Side-chain recognition between a minibinder and a MarR family regulator

The target is a DNA-binding transcriptional regulator of the MarR family from Bacillota; the sequence shown may be one domain of the protein.

Target sequence: METEALIVKYIDILSETMRQSMRKYKEETDSGDLFNLTITQLHYLHAIKDMDGPTFRQLVERFNVQKSTITDIVNRLIKRNIVYKKQSEEDLRVFHIYLTEKGKELLAIESMGYYHFALKMTKCLEDDEKKQFTELLRKIVNEIEG

The starting design, a 70-residue minibinder: MKEEVRKEAEKLAKEAIKKYGPDKVENQIPAIHKKVVKKGGYPADDRLEVFKIVTEVVEEEVKKYREENS

Predicted structure:
């Protein structure tokens, strides 16, 4: 079997395993709100966390979408108490967007699910094998993002 | 926080090993973590560190159990 064909096969298997691990961890958490977040909404939450209080303009620029799209998404997240907006002290026309404690909890659950999957995936590897695997992944990710 | 997390995780891990056996207890790590977080009231920012500690303790307890029953 060709190397690339094996890689595709293994990606398919690992992807299904990851989905099962994430589903199990989400089922162990409180509330159905976690299951109702779309992948797009999760991307916005990560951006809001990483940018630490972005404005609506900054989100428009980051995602390269119309302002009405950002406004609709943020307003839906506010209604669900996942994010909140805070008026800028420097410019009263500007609002910064932050995660609520609930929003932070949803991202923490996602992070723990991915961490659990990483442990499960590498359970059979010795410590030096884990280091080698991590280094190969770093090379691949750097090339893709680079 | 670490001492409190380890103490509660150790208690729950021993209970889970007795109930599910050492080979299946790792499937209970998410549930154990949830109980530890709830009892200690740990905020979202600490929960990944708590998860790492719970995982470590469960693995330690499984190792102890297998050594004592080999």
């Amino acid at each position: 079997m060709e190397t690339e064909a094996l890689i595709v096969k293994y990606i398919d298997i690992l992807s299904e395993t990851m989905r099962q691990s994430m589903r199990k961890y989400k089922e162990e958490t409180d509330s159905g709100d976690l299951f109702n977040l779309t992948i797009t909404q999760l991307h916005y939450l990560h951006a809001i966390k990483d940018m630490d209080g972005p404005t609506f303009r900054q989100l428009v620029e980051r995602f390269n979408v119309q302002k009405s799209t950002i406004t609709d998404i943020v307003n839906r997240l506010i209604k669900r108490n996942i994010v909140y907006k805070k008026q800028s002290e420097e410019d009263l026309r500007v609002f910064h967007i932050y995660l609520t404690e609930k929003g932070k909890e949803l991202l923490a659950i996602e992070s723990m699910g991915y961490y659990h999957f990483a442990l499960k995936m590498t359970k059979c590897l010795e410590d030096d094998e884990k280091k080698q695997f991590t280094e190969l992944l770093r090379k691949i990710v750097n090339e893709i993002e680079g | 926080m670490k001492e409190e997390v380890r103490k509660e995780a150790e208690k729950l891990a021993k209970e889970a090993i007795k109930k599910y056996g050492p080979d299946k207890v790792e499937n209970q790590i998410p549930a154990i973590h949830k109980k530890v977080v709830k009892k200690g009231g740990y905020p979202a920012d600490d929960r990944l560190e708590v998860f790492k500690i719970v995982t470590e303790v469960v693995e330690e307890e499984v190792k102890k159990y297998r050594e004592e029953n080999s």

The site is a helical surface of the target that includes K24, Y25 and E28, along with residues from E101 to K123. The binder faces it with its second and third helices. Every change below is made in the binder, on the current lead, which at first is the starting design. All structures and binding effects are model predictions, and experiments might show something different.

Trial 1. L48Y and F51N are made together in helix 3. L48 rests on the target's M112, and F51 lies against the target's Y25, M112, Y115 and H116. The calculation rates the pair about level with the starting design, which stays the lead. The variant has no reliable bound geometry, so its contacts are unknown and the tie is weak evidence that either residue is dispensable.

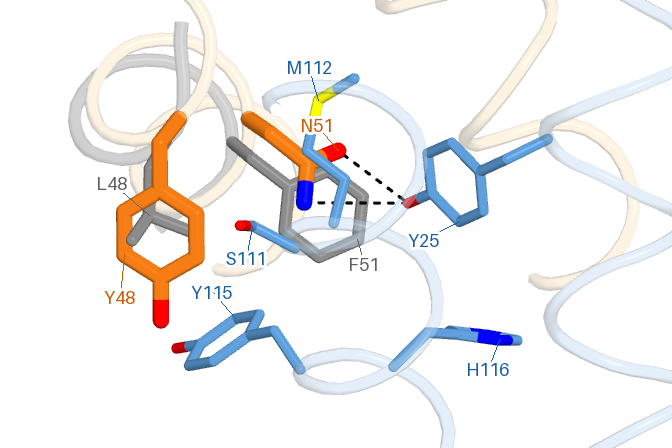
F51N and L48Y are shown with the old side chains in gray, the new ones in orange, and the target's Y25, S111, M112, Y115 and H116 in blue. The close-ups each come from a single predicted structure, whose polar contacts are dashed; a bond that most other predictions lack is treated as absent in the text.

Trial 2. N27Q lengthens a helix 2 residue that meets the target's K24 through a backbone hydrogen bond. Predicted stability is essentially unchanged, and the change is not kept. Q27 makes no lasting contact with the target, which suggests that the bond contributes little in this design.

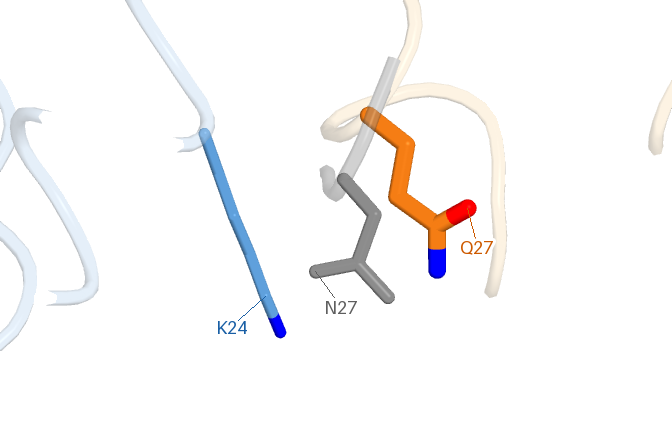
N27Q is shown beside the target's K24.

Trial 3. A31N is combined with A44K. A31 only grazes the target's E28, while A44, in helix 3, sits against the target's K104 and E105 and has a backbone hydrogen bond with its E101. The pair is predicted to destabilize the complex and is dropped. No dependable pose emerges. Lysine may be too long for the space around the alanine, but the two changes cannot be judged separately.

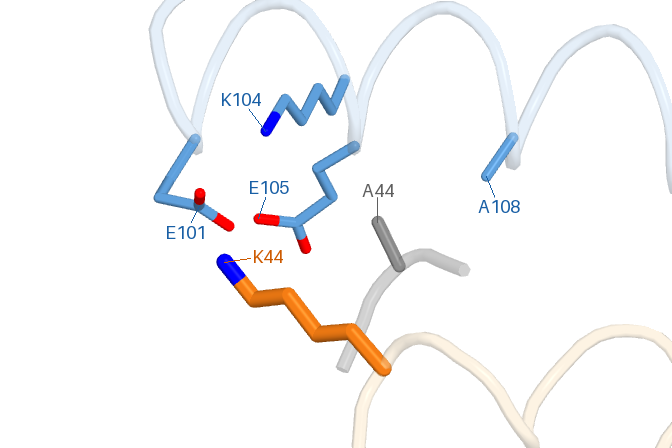
A44K is shown with the target's E101, K104, E105 and A108.

Trial 4. R47H replaces a helix 3 arginine that lies against the target's E105 and forms a salt bridge with it. The calculation favors the change, and the variant becomes the current lead. H47 only brushes the target's E105, A108 and M112. Its salt bridge is gone, as is the one between the binder's E26 and the target's K123, so the contacts do not explain the gain. Possibly a compact ring is easier to accommodate here than a long, strongly hydrated arginine.

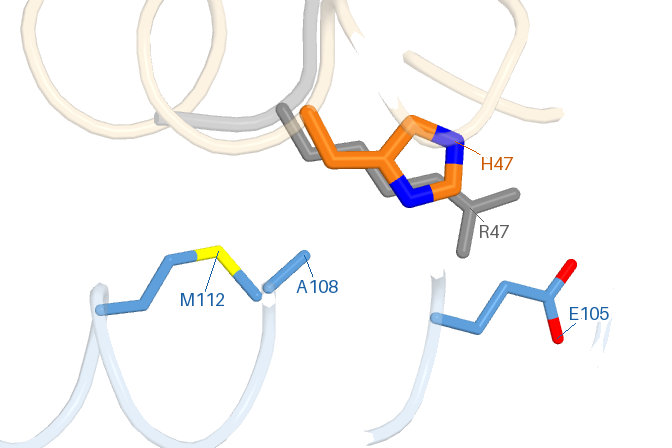
R47H is shown with the target's E105, A108 and M112.

Trial 5. P30Q and A44R are introduced on the lead carrying H47. P30, in helix 2, rests on the target's Y25 and E28; A44 still adjoins the target's E101, K104 and E105. This combination is disfavored by the calculation and set aside. Its placement on the target is uncertain. As in trial 3, a long cation occupies position 44, though the accompanying change again prevents a clean attribution.

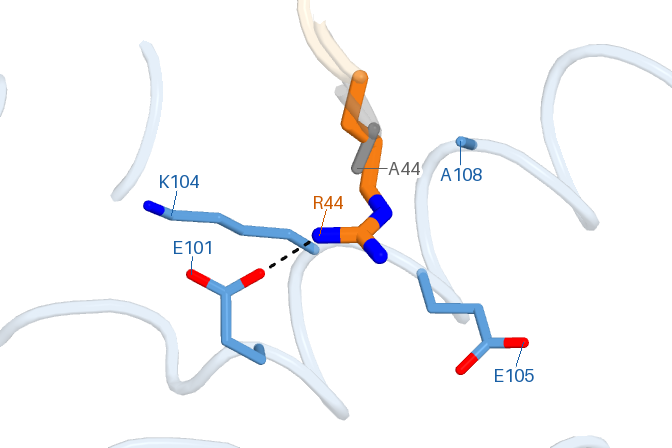
A44R is shown with the target's E101, K104, E105 and A108.

Trial 6. D45Y alters a helix 3 aspartate that, in the current lead, packs against the target's K104 and forms a salt bridge with it. The change is predicted to destabilize the complex, so D45 stays. No trustworthy pose is found. Tyrosine is bulky and uncharged, and the loss of a negative partner for the lysine is a plausible cause.

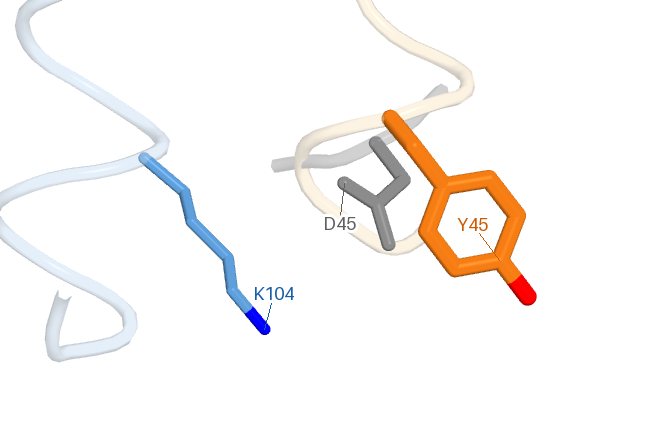
D45Y is shown beside the target's K104.

Trial 7. F51Y adds a hydroxyl to the ring that contacts the target's Y25, M112, Y115 and H116. The calculation shows no clear preference, and F51 is retained. Y51 keeps that packing and adds a hydrogen bond to H116. Elsewhere, the binder's H47 settles against the target's M112, while its P30 loses packing with the target's E28. The new bond may only repay the cost of taking the hydroxyl out of water.

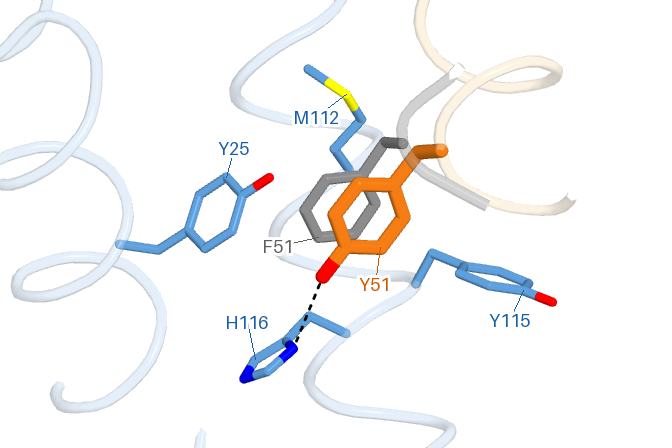
F51Y is shown among the target's Y25, M112, Y115 and H116.

Trial 8. D45R reverses the charge of the residue paired with the target's K104. The calculation disfavors it, and the lead is unchanged. The bound arrangement is unresolved, but arginine would be expected to repel the lysine. Together with trial 6, this suggests that position 45 needs a small acidic side chain.

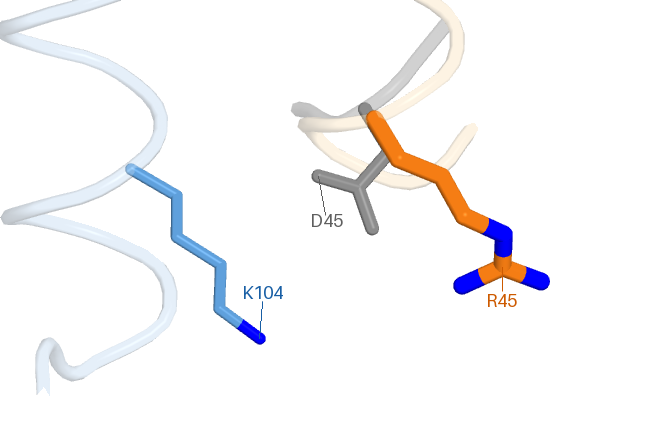
D45R is shown beside the target's K104.

Trial 9. A44R is now made alone, at the alanine lying against the target's E101, K104 and E105. It is predicted to destabilize the complex severely and is discarded. There is no convincing pose to inspect. The nearby glutamates might seem to invite a positive charge, but the likelier reading is that the helix approaches too closely to leave room for arginine. This change could by itself account for the loss in trial 5.

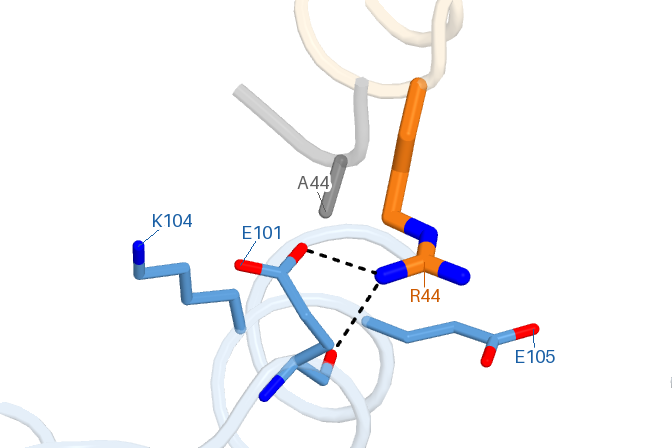
A44R is shown with the target's E101, K104 and E105.

Trial 10. P30I replaces the proline resting on the target's Y25 and E28. The change is predicted to stabilize the complex and joins H47 in the current lead. I30 packs on the same residues. Elsewhere, the binder's E26 regains its salt bridge with the target's K123, and its H47 and T55 pack against the target's M112 and L119, respectively. Isoleucine offers a larger nonpolar surface and restores the backbone NH that proline lacks, either of which may help seat the helices.

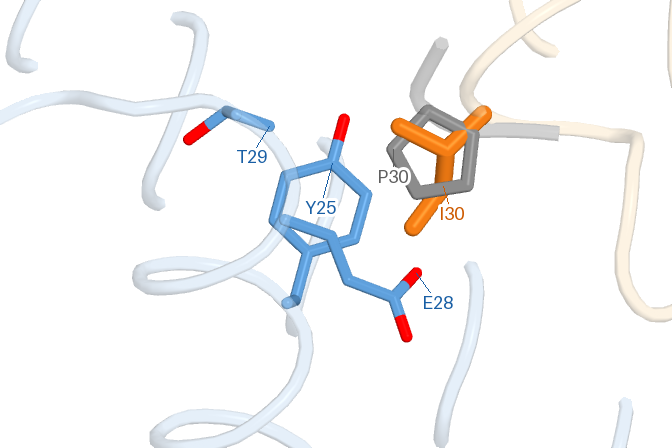
P30I is shown with the target's Y25, E28 and T29.

Trial 11. I30R is paired with P43N. I30 packs on the target's Y25 and E28, and P43, in the loop before helix 3, just reaches the target's E101. The predicted effect is about neutral, and neither change is adopted. R30 keeps contact with Y25 and forms a salt bridge with E28, while N43 remains marginal. The binder's E26 gains packing on the target's K120, and its H47 loses packing on the target's M112. Arginine's aliphatic stem and charged tip may together stand in for isoleucine.

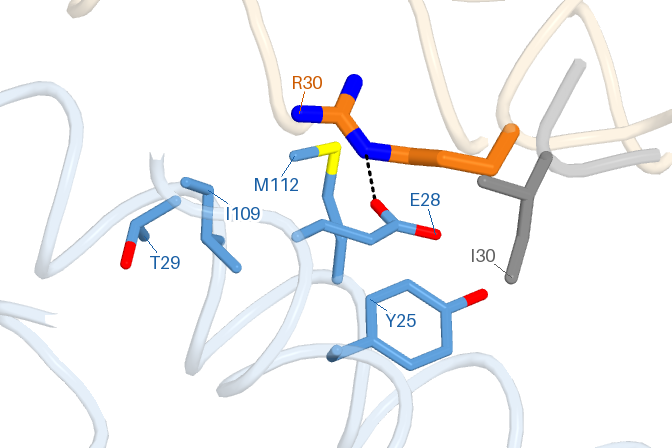
I30R is shown with the target's Y25, E28, T29, I109 and M112.

Trial 12. P22D and T55H alter a loop proline with no persistent target contact and a helix 3 threonine that packs on the target's L119. Together they are disfavored by the calculation, and both are dropped. D22 also stays clear of the target, and H55 still meets L119, so the contacts offer no explanation. Either a more flexible loop or a polar ring beside leucine could be responsible.

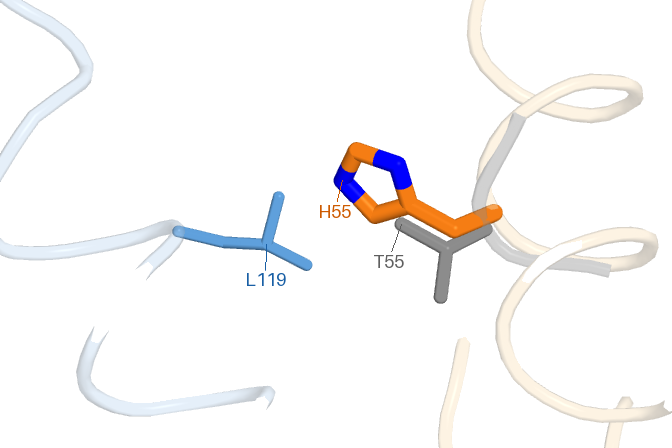
T55H is shown beside the target's L119.

Trial 13. K52Y replaces a helix 3 lysine that lies along the target's Y115. The predicted effect is destabilizing, so the lysine remains. Y52 still touches Y115, but the binder's H47 loses its packing on the target's M112, and its F51 loses that on the target's H116. A rigid ring may shift the helix where a flexible lysine can adapt.

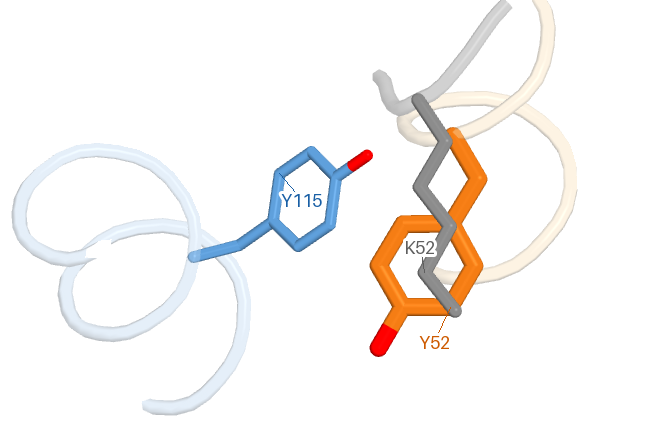
K52Y is shown beside the target's Y115.

Trial 14. I29L in helix 2 and V54I in helix 3 modify nonpolar residues that have no regular contact with the target. The pair is favored by the calculation, and both enter the current lead. L29 now reaches the target's H116, whereas I54 remains off the interface; the binder's H47 loses packing on the target's M112. Leucine's branch point, farther from the backbone, may supply the reach, and I54 may improve the binder's own packing. Their separate contributions are unknown.

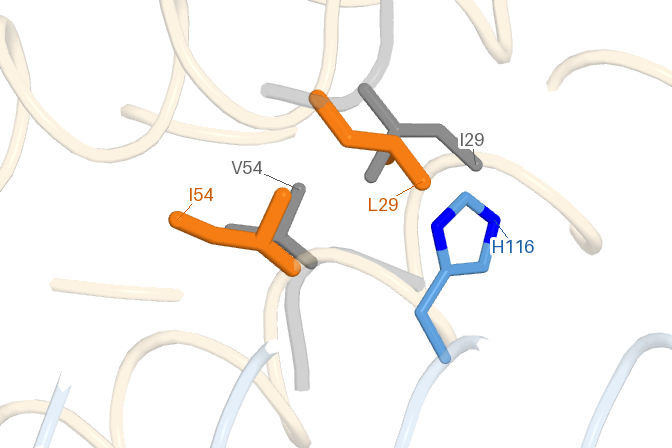
I29L and V54I are shown with the target's H116.

Trial 15. P43N is made by itself, at the loop proline that skims the target's E101. Predicted stability hardly moves, and the proline is kept. N43 is equally peripheral, although the binder's D45 loses its packing against the target's K104. The position appears tolerant of this exchange, which supports reading I30R in trial 11 as roughly neutral too.

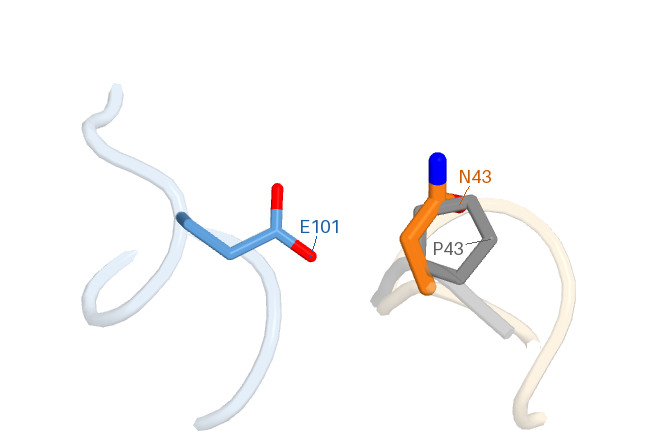
P43N is shown beside the target's E101.

Trial 16. N27M accompanies A44Y. In the current lead, N27 hydrogen-bonds to the target's K24, and A44 retains its packing on the target's K104 and E105 and its backbone bond with E101. The two changes are predicted to destabilize the complex and are not carried forward. M27 has no stable contact. Y44 packs on K104 and E105 but lacks the bond to E101. The binder's L48 gains contact with the target's Y115, while its D45 loses both packing and salt bridge with K104. Bulk at position 44 may pry this end of the helix away, consistent with the lysine and arginine variants, although N27M may share the cost.

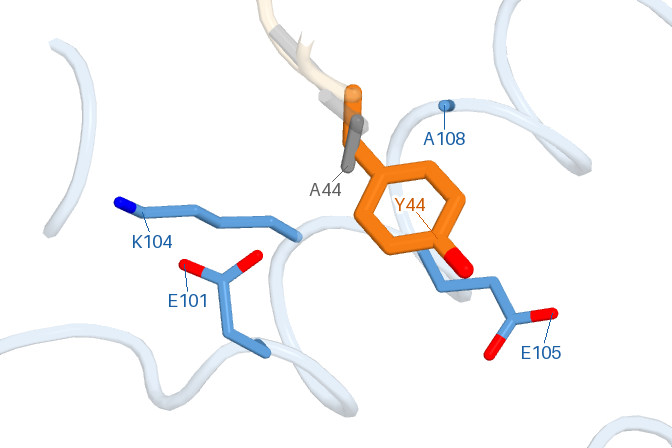
A44Y is shown with the target's E101, K104, E105 and A108.

Trial 17. L48F enlarges a helix 3 residue that now packs on the target's S111 and M112. The calculation favors this variant, making it the current lead. F48 keeps those contacts and extends to the target's Y115. The binder's I30 also gains packing on the target's K24, and its K34 trades a hydrogen bond to the backbone of the target's E28 for a salt bridge with that residue. The broad ring probably covers the methionine and tyrosine surface more fully than leucine does. The tyrosine of trial 1 is no direct comparison, since it came with F51N.

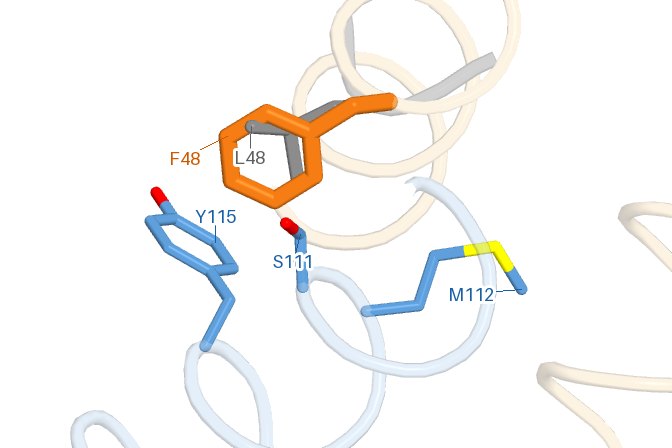
L48F is shown with the target's S111, M112 and Y115.

Trial 18. F51H puts a smaller, polar ring in place of the phenylalanine packed against the target's Y25, M112, Y115 and H116. A large destabilization is predicted, and F51 is kept. H51 hydrogen-bonds to Y25 and packs on Y25 and M112, but no longer reaches Y115 or H116. The binder's L29 and T55 lose their packing on the target's H116 and L119, respectively, and its K34 reverts from the salt bridge to the backbone bond. In this lead, a full-sized aromatic ring seems to hold the surrounding contacts together. The tie seen with F51N involved an earlier design, a second change and an uncertain pose, so it says little about this arrangement.

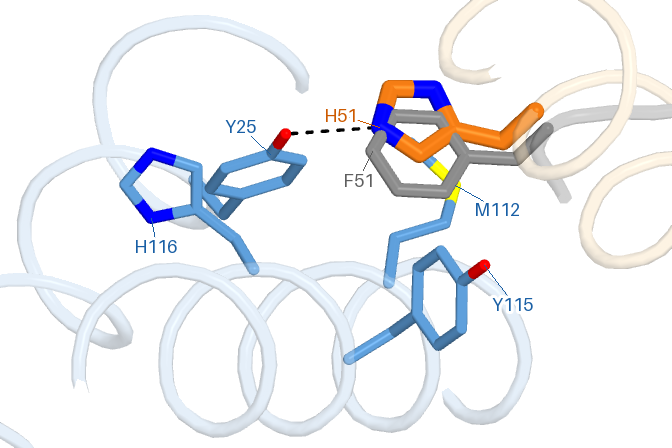
F51H is shown among the target's Y25, M112, Y115 and H116.

The best design overall is the lead from trial 17, carrying I29L, P30I, R47H, L48F and V54I. The calculation strongly favors it over the starting design and models its interface with confidence.

Final sequence: MKEEVRKEAEKLAKEAIKKYGPDKVENQLIAIHKKVVKKGGYPADDHFEVFKIITEVVEEEVKKYREENS

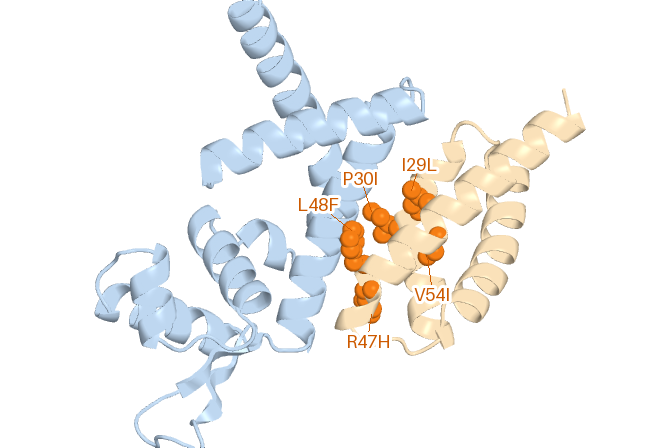
The whole final complex is shown with the target in pale blue, the binder in pale orange, and the side chains that differ from the start as orange spheres.

For this target, the predictions favor aromatic packing on the surface formed by its Y25, M112, Y115 and H116. Binder position 51 is best served by phenylalanine, with tyrosine about equivalent, and position 48 by phenylalanine over leucine. Around them, the binder's H33 meets the target's M112, K52 meets Y115, and T55 meets Y115 and L119. The binder's L29 adds contact with the target's H116, though it is favored only as tested, together with I54.

At the target's Y25 and E28, the predictions prefer isoleucine to proline at binder position 30, and arginine appears to do about as well. At the target's E101, K104 and E105, they favor a small residue at binder position 44, an acidic one at 45, and histidine over arginine at 47.

The changes to avoid, by these predictions, are bulk at binder position 44, loss of the negative charge at 45, histidine at 51 and tyrosine at 52. An added hydrogen bond or salt bridge does not by itself raise predicted stability here; the fit of the neighboring side chains appears to matter at least as much.